# Tuning a nanobody against a STAS/SEC14 domain protein

The starting design is a nanobody modelled against a STAS/SEC14 domain-containing protein from unclassified Betaproteobacteria. Every structure and binding outcome here is computed, not measured.

Target: MSSAYDLVVEDGFIRVIYRGPQDFETTNNSIADAARLAKQAGVTSVLFDFTFADPKGYFAETVRHAERASALGMPLEFRIAFYSPSQFDAVDFMETVARNRGYTARAFSREEDAVKWLTGPA

Starting nanobody: EVQLVESGGGLVQPGGSLRLSCVGSGRISDIDNAGWYRQAPGQEPEFLARIFDSGRTIYADSVKGRFTISRDLAKSTVYLQMDYLKPEDTAVYYCNAYDKRSGREAWGQGTQVTVSS

Here is the predicted structure of the unmutated complex.
């Protein structure tokens, strides 16, 4: 399946950049790939960036398959940021889902705030 | 009407340089969150670089150190300076930008870069 996401290794975290419509398979693959790349880079922080995606459409698809989210392959010690400049409510719900599964997770409407949270002394 | 227009592509010899421009118009005249991708025939698009509202930049490992993204907000233009070009850089280069009104990405039509002796 053609990927609609890009992975970037940043200083201290992995960024996942979504593009266009997503489905359950692509969502699971992006999380698994992010976890794999994070292990290779020696980091435990991930930023899910929805600037170029509609998180409500993407989020609705993810919620319909919520029972599969537990098989994500991402260790619980990871810090997870969800970022959308225009649709904070959707990423805020993703924060809730991730926290209910035991992750340290936080939603942001500003990219600078997400990066600061993932990388700062905070 | 939302439009991004790339320019600056062309034929260049290995080791050469090109500067691509991406000009926004209409609702995409604010290009503080823009990026560059490339696509060779039969391949998936490849992320290259992105500039955020803050001016912070990120790069794919494949181009880090050779490509530089920058912008001129007054001209609604983002640039990709490409140095030390290799035949493997041959592709159609696309810019994209975040459209604040729709909350979705906008893409240009692309500009061809060919690196060949």
């Amino acid at each position: 399946m053609s990927s609609a996401y890009d992975l970037v290794v940043e200083d201290g975290f992995i960024r996942v950049i979504y593009r266009g419509p997503q489905d359950f398979e692509t969502t699971n693959n992006s999380i698994a790939d992010a976890a794999r790349l994070a292990k290779q880079a020696g980091v435990t922080s991930v930023l899910f960036d929805f600037t170029f995606a509609d998180p409500k459409g993407y989020f609705a698809e993810t919620v319909r398959h919520a029972e599969r989210a537990s098989a994500l392959g991402m260790p619980l010690e990871f810090r997870i940021a969800f970022y959308s400049p225009s649709q904070f409510d959707a990423v805020d719900f993703m924060e809730t889902v991730a926290r209910n599964r035991g992750y340290t997770a936080r939603a942001f409407s500003r990219e600078e705030d997400a990066v600061k949270w993932l990388t700062g002394p905070a | 009407e939302v439009q991004l227009v790339e320019s600056g592509g062309g034929l260049v010899q290995p080791g050469g340089s090109l500067r691509l421009s991406c000009v926004g118009s209409g609702r995409i005249s604010d290009i503080d969150n823009a990026g560059w991708y490339r696509q060779a025939p039969g391949q998936e698009p490849e992320f290259l670089a992105r500039i955020f509202d803050s001016g912070r930049t990120i790069y794919a490992d494949s181009v880090k150190g050779r490509f530089t993204i920058s912008r001129d907000l007054a001209k609604s233009t983002v640039y990709l300076q490409m140095d030390y070009l290799k035949p493997e850089d041959t592709a159609v280069y696309y810019c994209n930008a975040y459209d604040k009104r729709s909350g979705r990405e906008a893409w240009g039509q692309g500009t061809q870069v060919t690196v060949s002796s």

Numbering runs sequentially along each chain, without an antibody scheme. The nanobody's framework residues Tyr37, Phe47 and Trp107 lie against target strands bearing Asp6, Val8, Ile17 and Arg19. In CDR2, Arg50 forms a salt bridge with target Asp49, and Arg56 with target Glu10 and Glu111. CDR3 meets the target loops at Thr51–Phe52 and Pro85–Ser86. Both chains have a Phe52, and the nanobody's rests against target Arg15 and Glu111.

Each step modifies the template, meaning the best design so far, and is compared with it.

## Step 1: Phe52→Glu/Glu105→Phe

This pair ranks far worse, and no reliable pose emerges. In the template, nanobody Phe52 lies beside target Glu111, and Glu105 touches target Phe52. Replacing a ring with an acid next to another acid may be the trouble, though the substitutions cannot be separated.

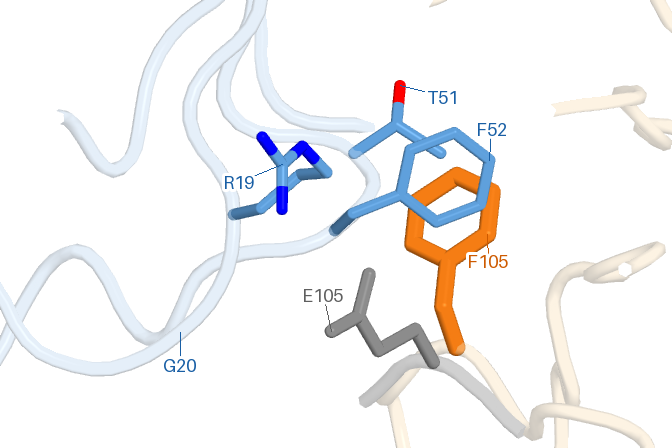
Glu105→Phe overlaid on the template's pose near target Thr51 and Phe52, with the old side chain gray, the new one orange and target residues blue. Throughout, dashed lines are the polar contacts of just the one model drawn; the text counts only contacts that most of the models share.

## Step 2: Arg56→Asn/Asn96→Tyr

The calculation strongly disfavors these substitutions and cannot place the nanobody with confidence. A neutral asparagine cannot reproduce Arg56's salt bridges to target Glu10 and Glu111, while tyrosine adds bulk where CDR3's Asn96 meets target Phe52.

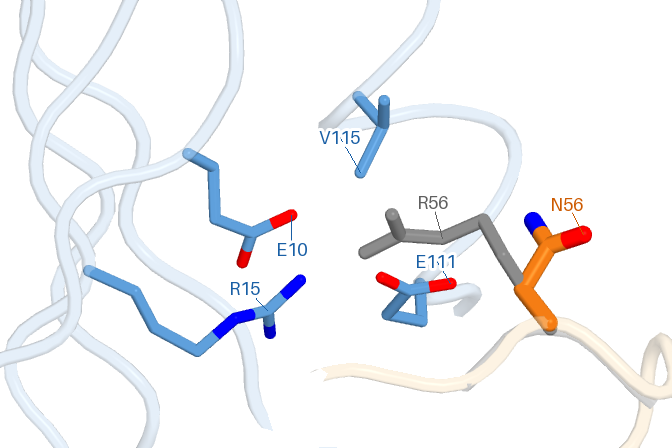
Arg56→Asn overlaid on the template's pose, with target Glu10, Arg15 and Glu111.

## Step 3: Tyr59→Trp/Asn96→Lys

The result is a large predicted loss, with no dependable pose. CDR2's Tyr59 only grazes target Val8, so suspicion falls more on the long, charged lysine introduced beside target Phe52.

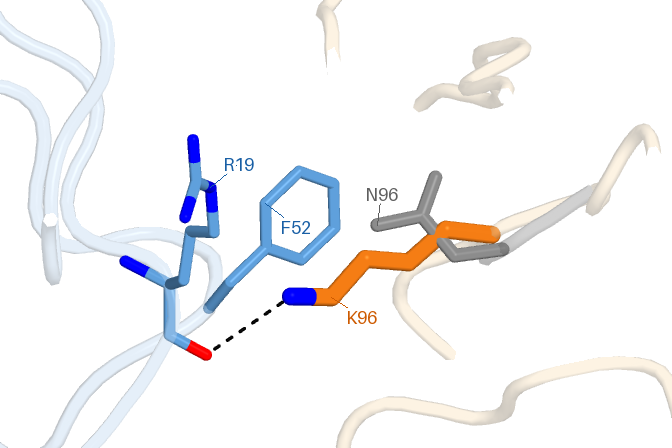
Asn96→Lys, with target Arg19 and Phe52.

## Step 4: Ser54→Asp/Asn96→Glu

This variant is a much poorer predicted binder, and its placement is uncertain. One new acid replaces a CDR2 serine that brushes target Glu112, and the other replaces the asparagine against target Phe52. Either setting could be awkward for a negative charge.

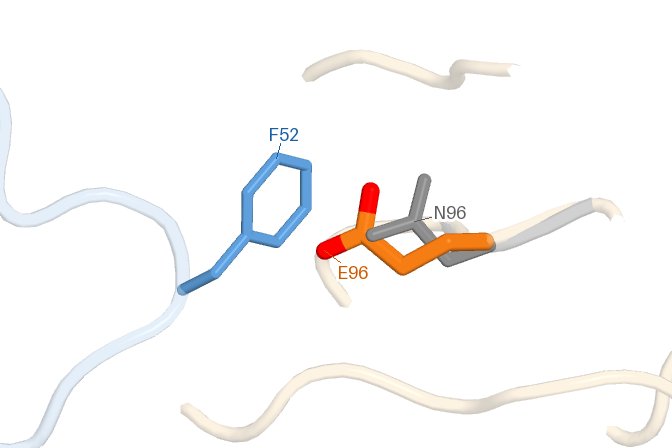
Asn96→Glu overlaid on the template's pose beside target Phe52.

## Step 5: Tyr59→Ala/Tyr98→Trp

The pair ranks worse. Alanine skims target Val8 much as tyrosine did. In CDR3, Trp98 keeps target Thr51 and Ser86 but trades Pro85 for Phe52, and nanobody Trp107 loses target Arg19. The larger ring may fit less well between these loops.

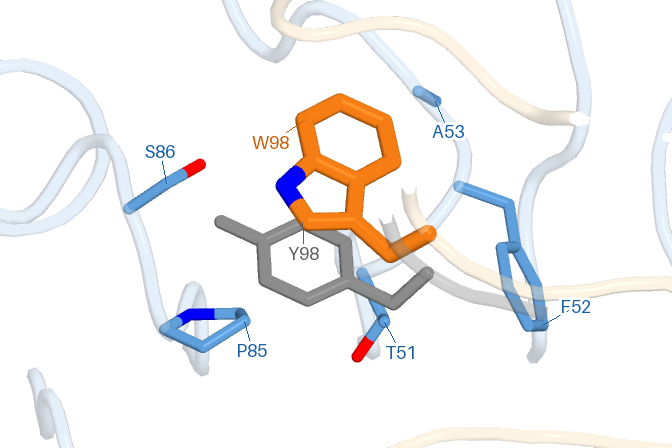
Tyr98→Trp among target Thr51, Phe52, Pro85 and Ser86.

## Step 6: Asn33→Ile/Glu105→Ile

Together these bring a large predicted gain. In CDR1, Asn33 had only glancing contact with target Thr51, Phe52 and Tyr83, whereas Ile33 settles against Thr51, Phe52 and Pro85. Ile105 keeps the glutamate's contact with target Phe52 without its charge. Nanobody Tyr98 also reaches that ring, although Ile58 loses target Glu10.

Nonpolar side chains plausibly suit this largely hydrophobic patch, but neither can claim the credit alone. Both enter the template.

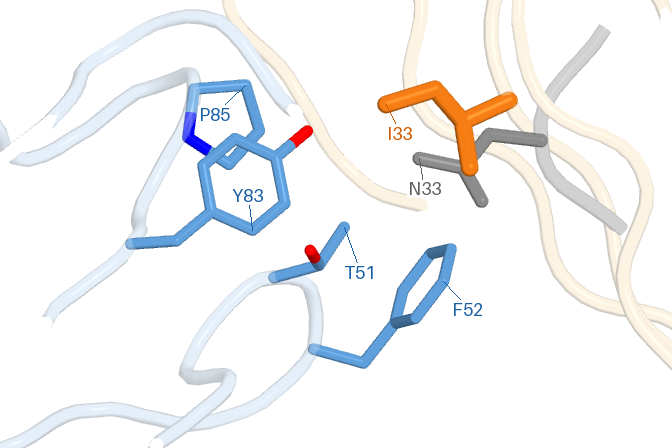
Asn33→Ile, with target Thr51, Phe52, Tyr83 and Pro85.

## Step 7: Tyr59→Trp/Asn96→Leu

These substitutions are expected to hurt badly. Trp59 remains marginal at target Val8. Leu96 touches target Phe52 as asparagine did, but nanobody Ile33 and Tyr98 both lose that ring, suggesting that even a modestly bulkier residue at 96 disturbs its neighbors.

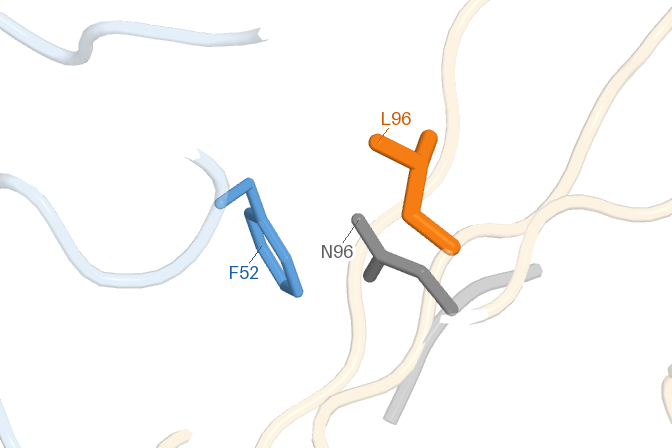
Asn96→Leu beside target Phe52.

## Step 8: Arg50→Ala/Phe52→Pro

The design ranks far worse, and its pose shifts. Arg50's salt bridge to target Asp49 and hydrogen bond to Thr51 disappear, as do nanobody Phe52's contacts with Arg15 and Glu111. The replacements meet target Gln40 and Ala41 instead. Losing both large side chains, perhaps with backbone strain from proline, may unseat CDR2.

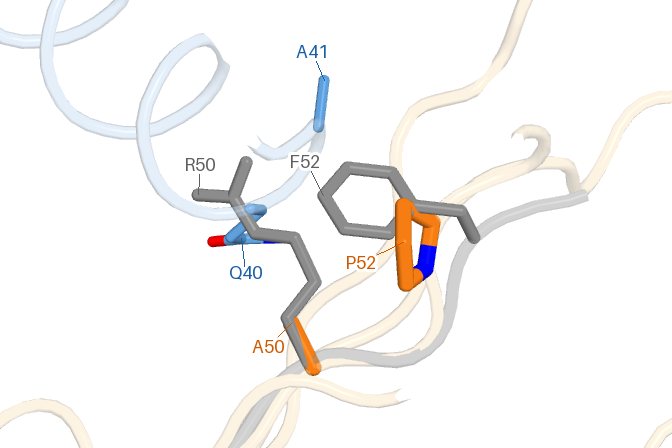
Arg50→Ala/Phe52→Pro near target Gln40 and Ala41, with the old nanobody overlaid on the new pose.

## Step 9: Ile33→Trp/Phe52→Tyr

A steep predicted loss follows, with no trustworthy pose. Tryptophan may be too big for Ile33's place among target Thr51, Phe52 and Pro85, or tyrosine's hydroxyl may fit poorly by target Arg15 and Glu111.

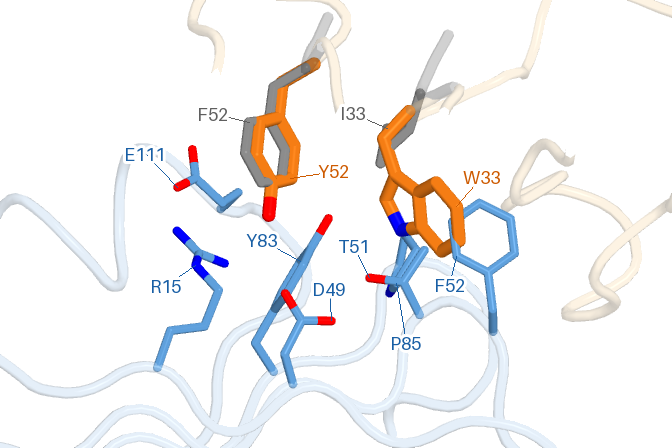
Ile33→Trp/Phe52→Tyr overlaid on the template's pose, with target Arg15, Thr51, Phe52, Pro85 and Glu111.

## Step 10: Tyr98→His

This single substitution is favored by the calculation. Tyrosine lay against target Phe52, Pro85 and Ser86, hydrogen bonding to the Pro85 backbone. Histidine contacts Thr51, Phe52 and Pro85, and hydrogen bonds to both Ser86 and the Thr51 backbone. Elsewhere, nanobody Pro45 picks up target Met1, and Lys100 picks up Pro85.

A compact polar ring seems able to link the two loops, which would also fit tryptophan's poorer showing. His98 is carried forward.

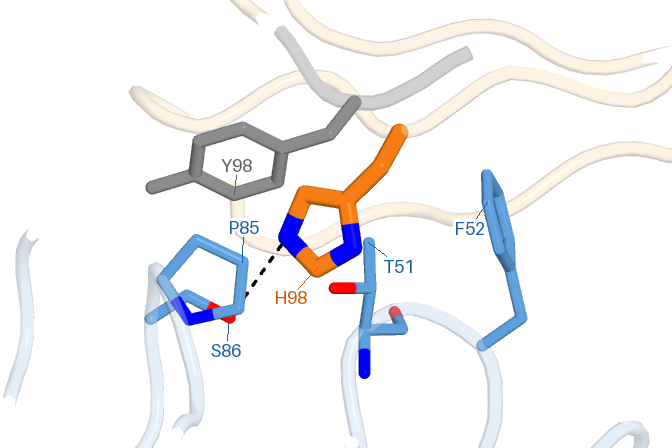
Tyr98→His among target Thr51, Phe52, Pro85 and Ser86.

## Step 11: Ile33→Val/Phe52→Leu

The calculation ranks this pair far below the template. Val33 no longer reaches target Pro85, and Leu52 keeps target Glu111 but loses Arg15. Nanobody His98 also gives up its hydrogen bond to the Thr51 backbone. The smaller side chains probably underfill the interface.

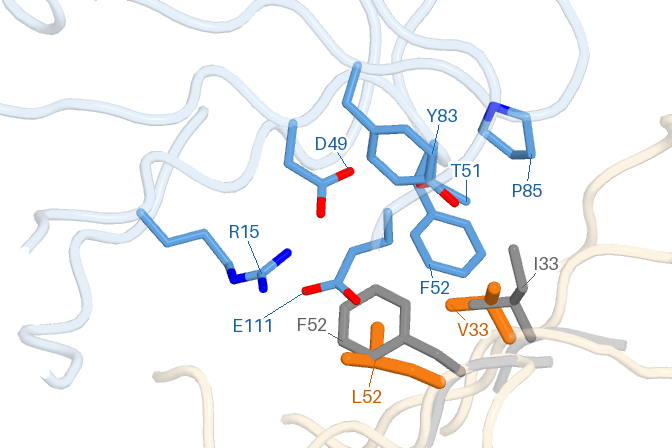
Ile33→Val/Phe52→Leu, with target Arg15, Thr51, Phe52, Pro85 and Glu111.

## Step 12: Ser54→Asn/Arg56→Ser

This is a far poorer predicted binder, lacking a credible pose. As in step 2, removing Arg56 forfeits the salt bridges to target Glu10 and Glu111. The larger asparagine near target Glu112 may contribute too.

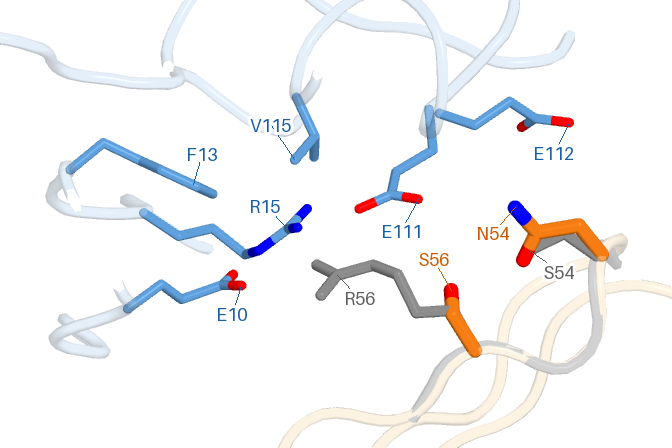
Ser54→Asn/Arg56→Ser overlaid on the template's pose, with target Glu10, Arg15, Glu111 and Glu112.

## Step 13: Arg50→Thr/Lys100→Asn

The combination ranks better. Thr50 keeps arginine's contact with target Phe52 and gives up the Asp49 salt bridge and Thr51 hydrogen bond, but it also removes a positive charge close to target Arg15. In CDR3, Asn100 only brushes target Pro85, where lysine made firmer contact.

Nanobody Phe52 gains target Tyr83 and Ile105 gains Ala53, while Ile33 loses target Phe52. These mixed changes do not single out a cause. Both substitutions join the template.

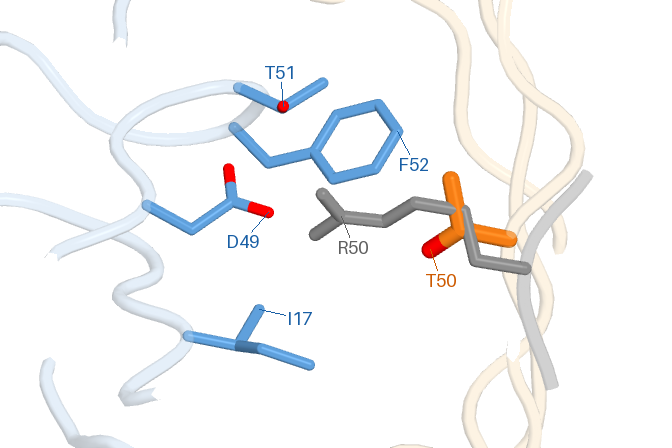
Arg50→Thr, with target Ile17, Asp49, Thr51 and Phe52.

## Step 14: Ser54→Asp

On its own, this substitution is strongly disfavored. The nanobody adopts a different pose, in which Asp54 has no consistent target contact. Serine sat at the edge of target Glu112, so a larger, acidic residue may be crowded or repelled there. This substitution could also account for step 4.

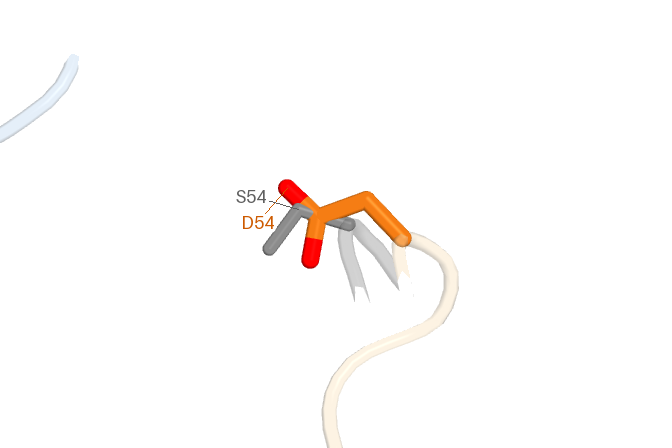
Ser54→Asp with the old nanobody overlaid on the new pose, and no target residue near enough to draw.

## Step 15: Asn96→Phe/Ala97→Tyr

A large loss is predicted, and no convincing pose is found. Asn96 rested against target Phe52, and Ala97 hardly reached it. Two aromatic rings may crowd the site or distort the base of CDR3.

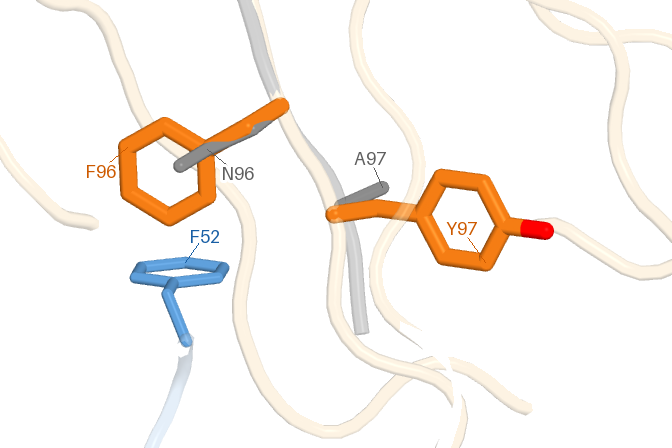
Asn96→Phe/Ala97→Tyr overlaid on the template's pose beside target Phe52.

## Step 16: Ile28→Thr/Thr50→Arg

The ranking is essentially unchanged, so the template stays. CDR1 position 28 has no steady target contact with either residue. Arg50 recovers its bonds to target Asp49 and Thr51, along with its proximity to Arg15, while nanobody Phe52 loses target Tyr83 and Ile105 loses Ala53.

These effects may roughly cancel. That hints that Asn100 mattered in step 13, though its contacts do not explain why.

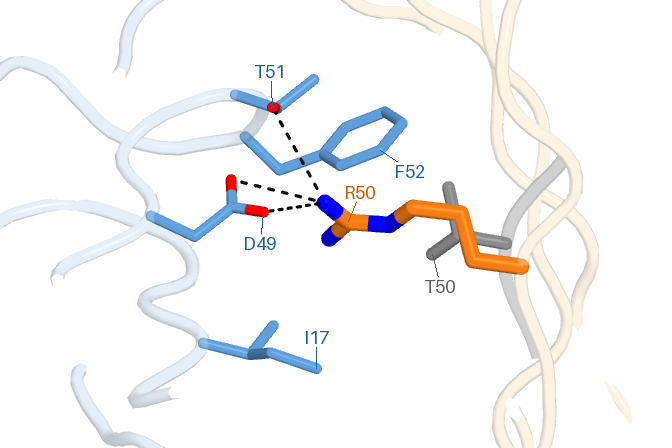
Thr50→Arg, with target Ile17, Asp49, Thr51 and Phe52.

## The final design

The best design comes from step 13 and carries Asn33→Ile/Arg50→Thr/Tyr98→His/Lys100→Asn/Glu105→Ile. It ranks far better than the start, with a confidently predicted interface.

Final nanobody: EVQLVESGGGLVQPGGSLRLSCVGSGRISDIDIAGWYRQAPGQEPEFLATIFDSGRTIYADSVKGRFTISRDLAKSTVYLQMDYLKPEDTAVYYCNAHDNRSGRIAWGQGTQVTVSS

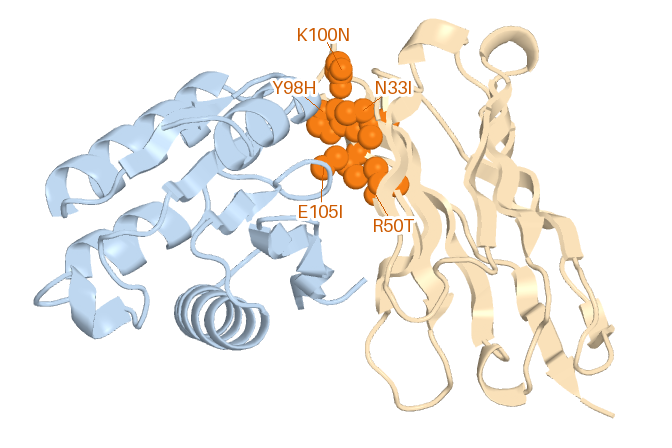
The final complex, with the target pale blue, the nanobody pale orange and side chains that differ from the start as orange spheres.

## What this target wants

The predictions favor close-fitting, uncharged side chains around target Thr51, Phe52 and Pro85. On the nanobody, that means isoleucine at 33 and 105, which gained as a pair, and histidine at 98, which can also hydrogen bond to target Ser86. Position 50 accepts threonine or arginine.

They also favor keeping nanobody Phe52 against target Arg15, Tyr83 and Glu111, Arg56 paired with target Glu10 and Glu111, and Asn96 beside target Phe52. Every variant replacing one of these ranks far worse, though always with a second substitution present. Framework residues Tyr37, Pro45, Phe47 and Trp107 cover the target's strands and N-terminus, but their alternatives are untested.

The clearest thing to avoid is aspartate at nanobody position 54, near target Glu112. Less certainly, the calculations discourage larger or charged residues at 96, tryptophan at 33 or 98, and smaller side chains at 33 and 52.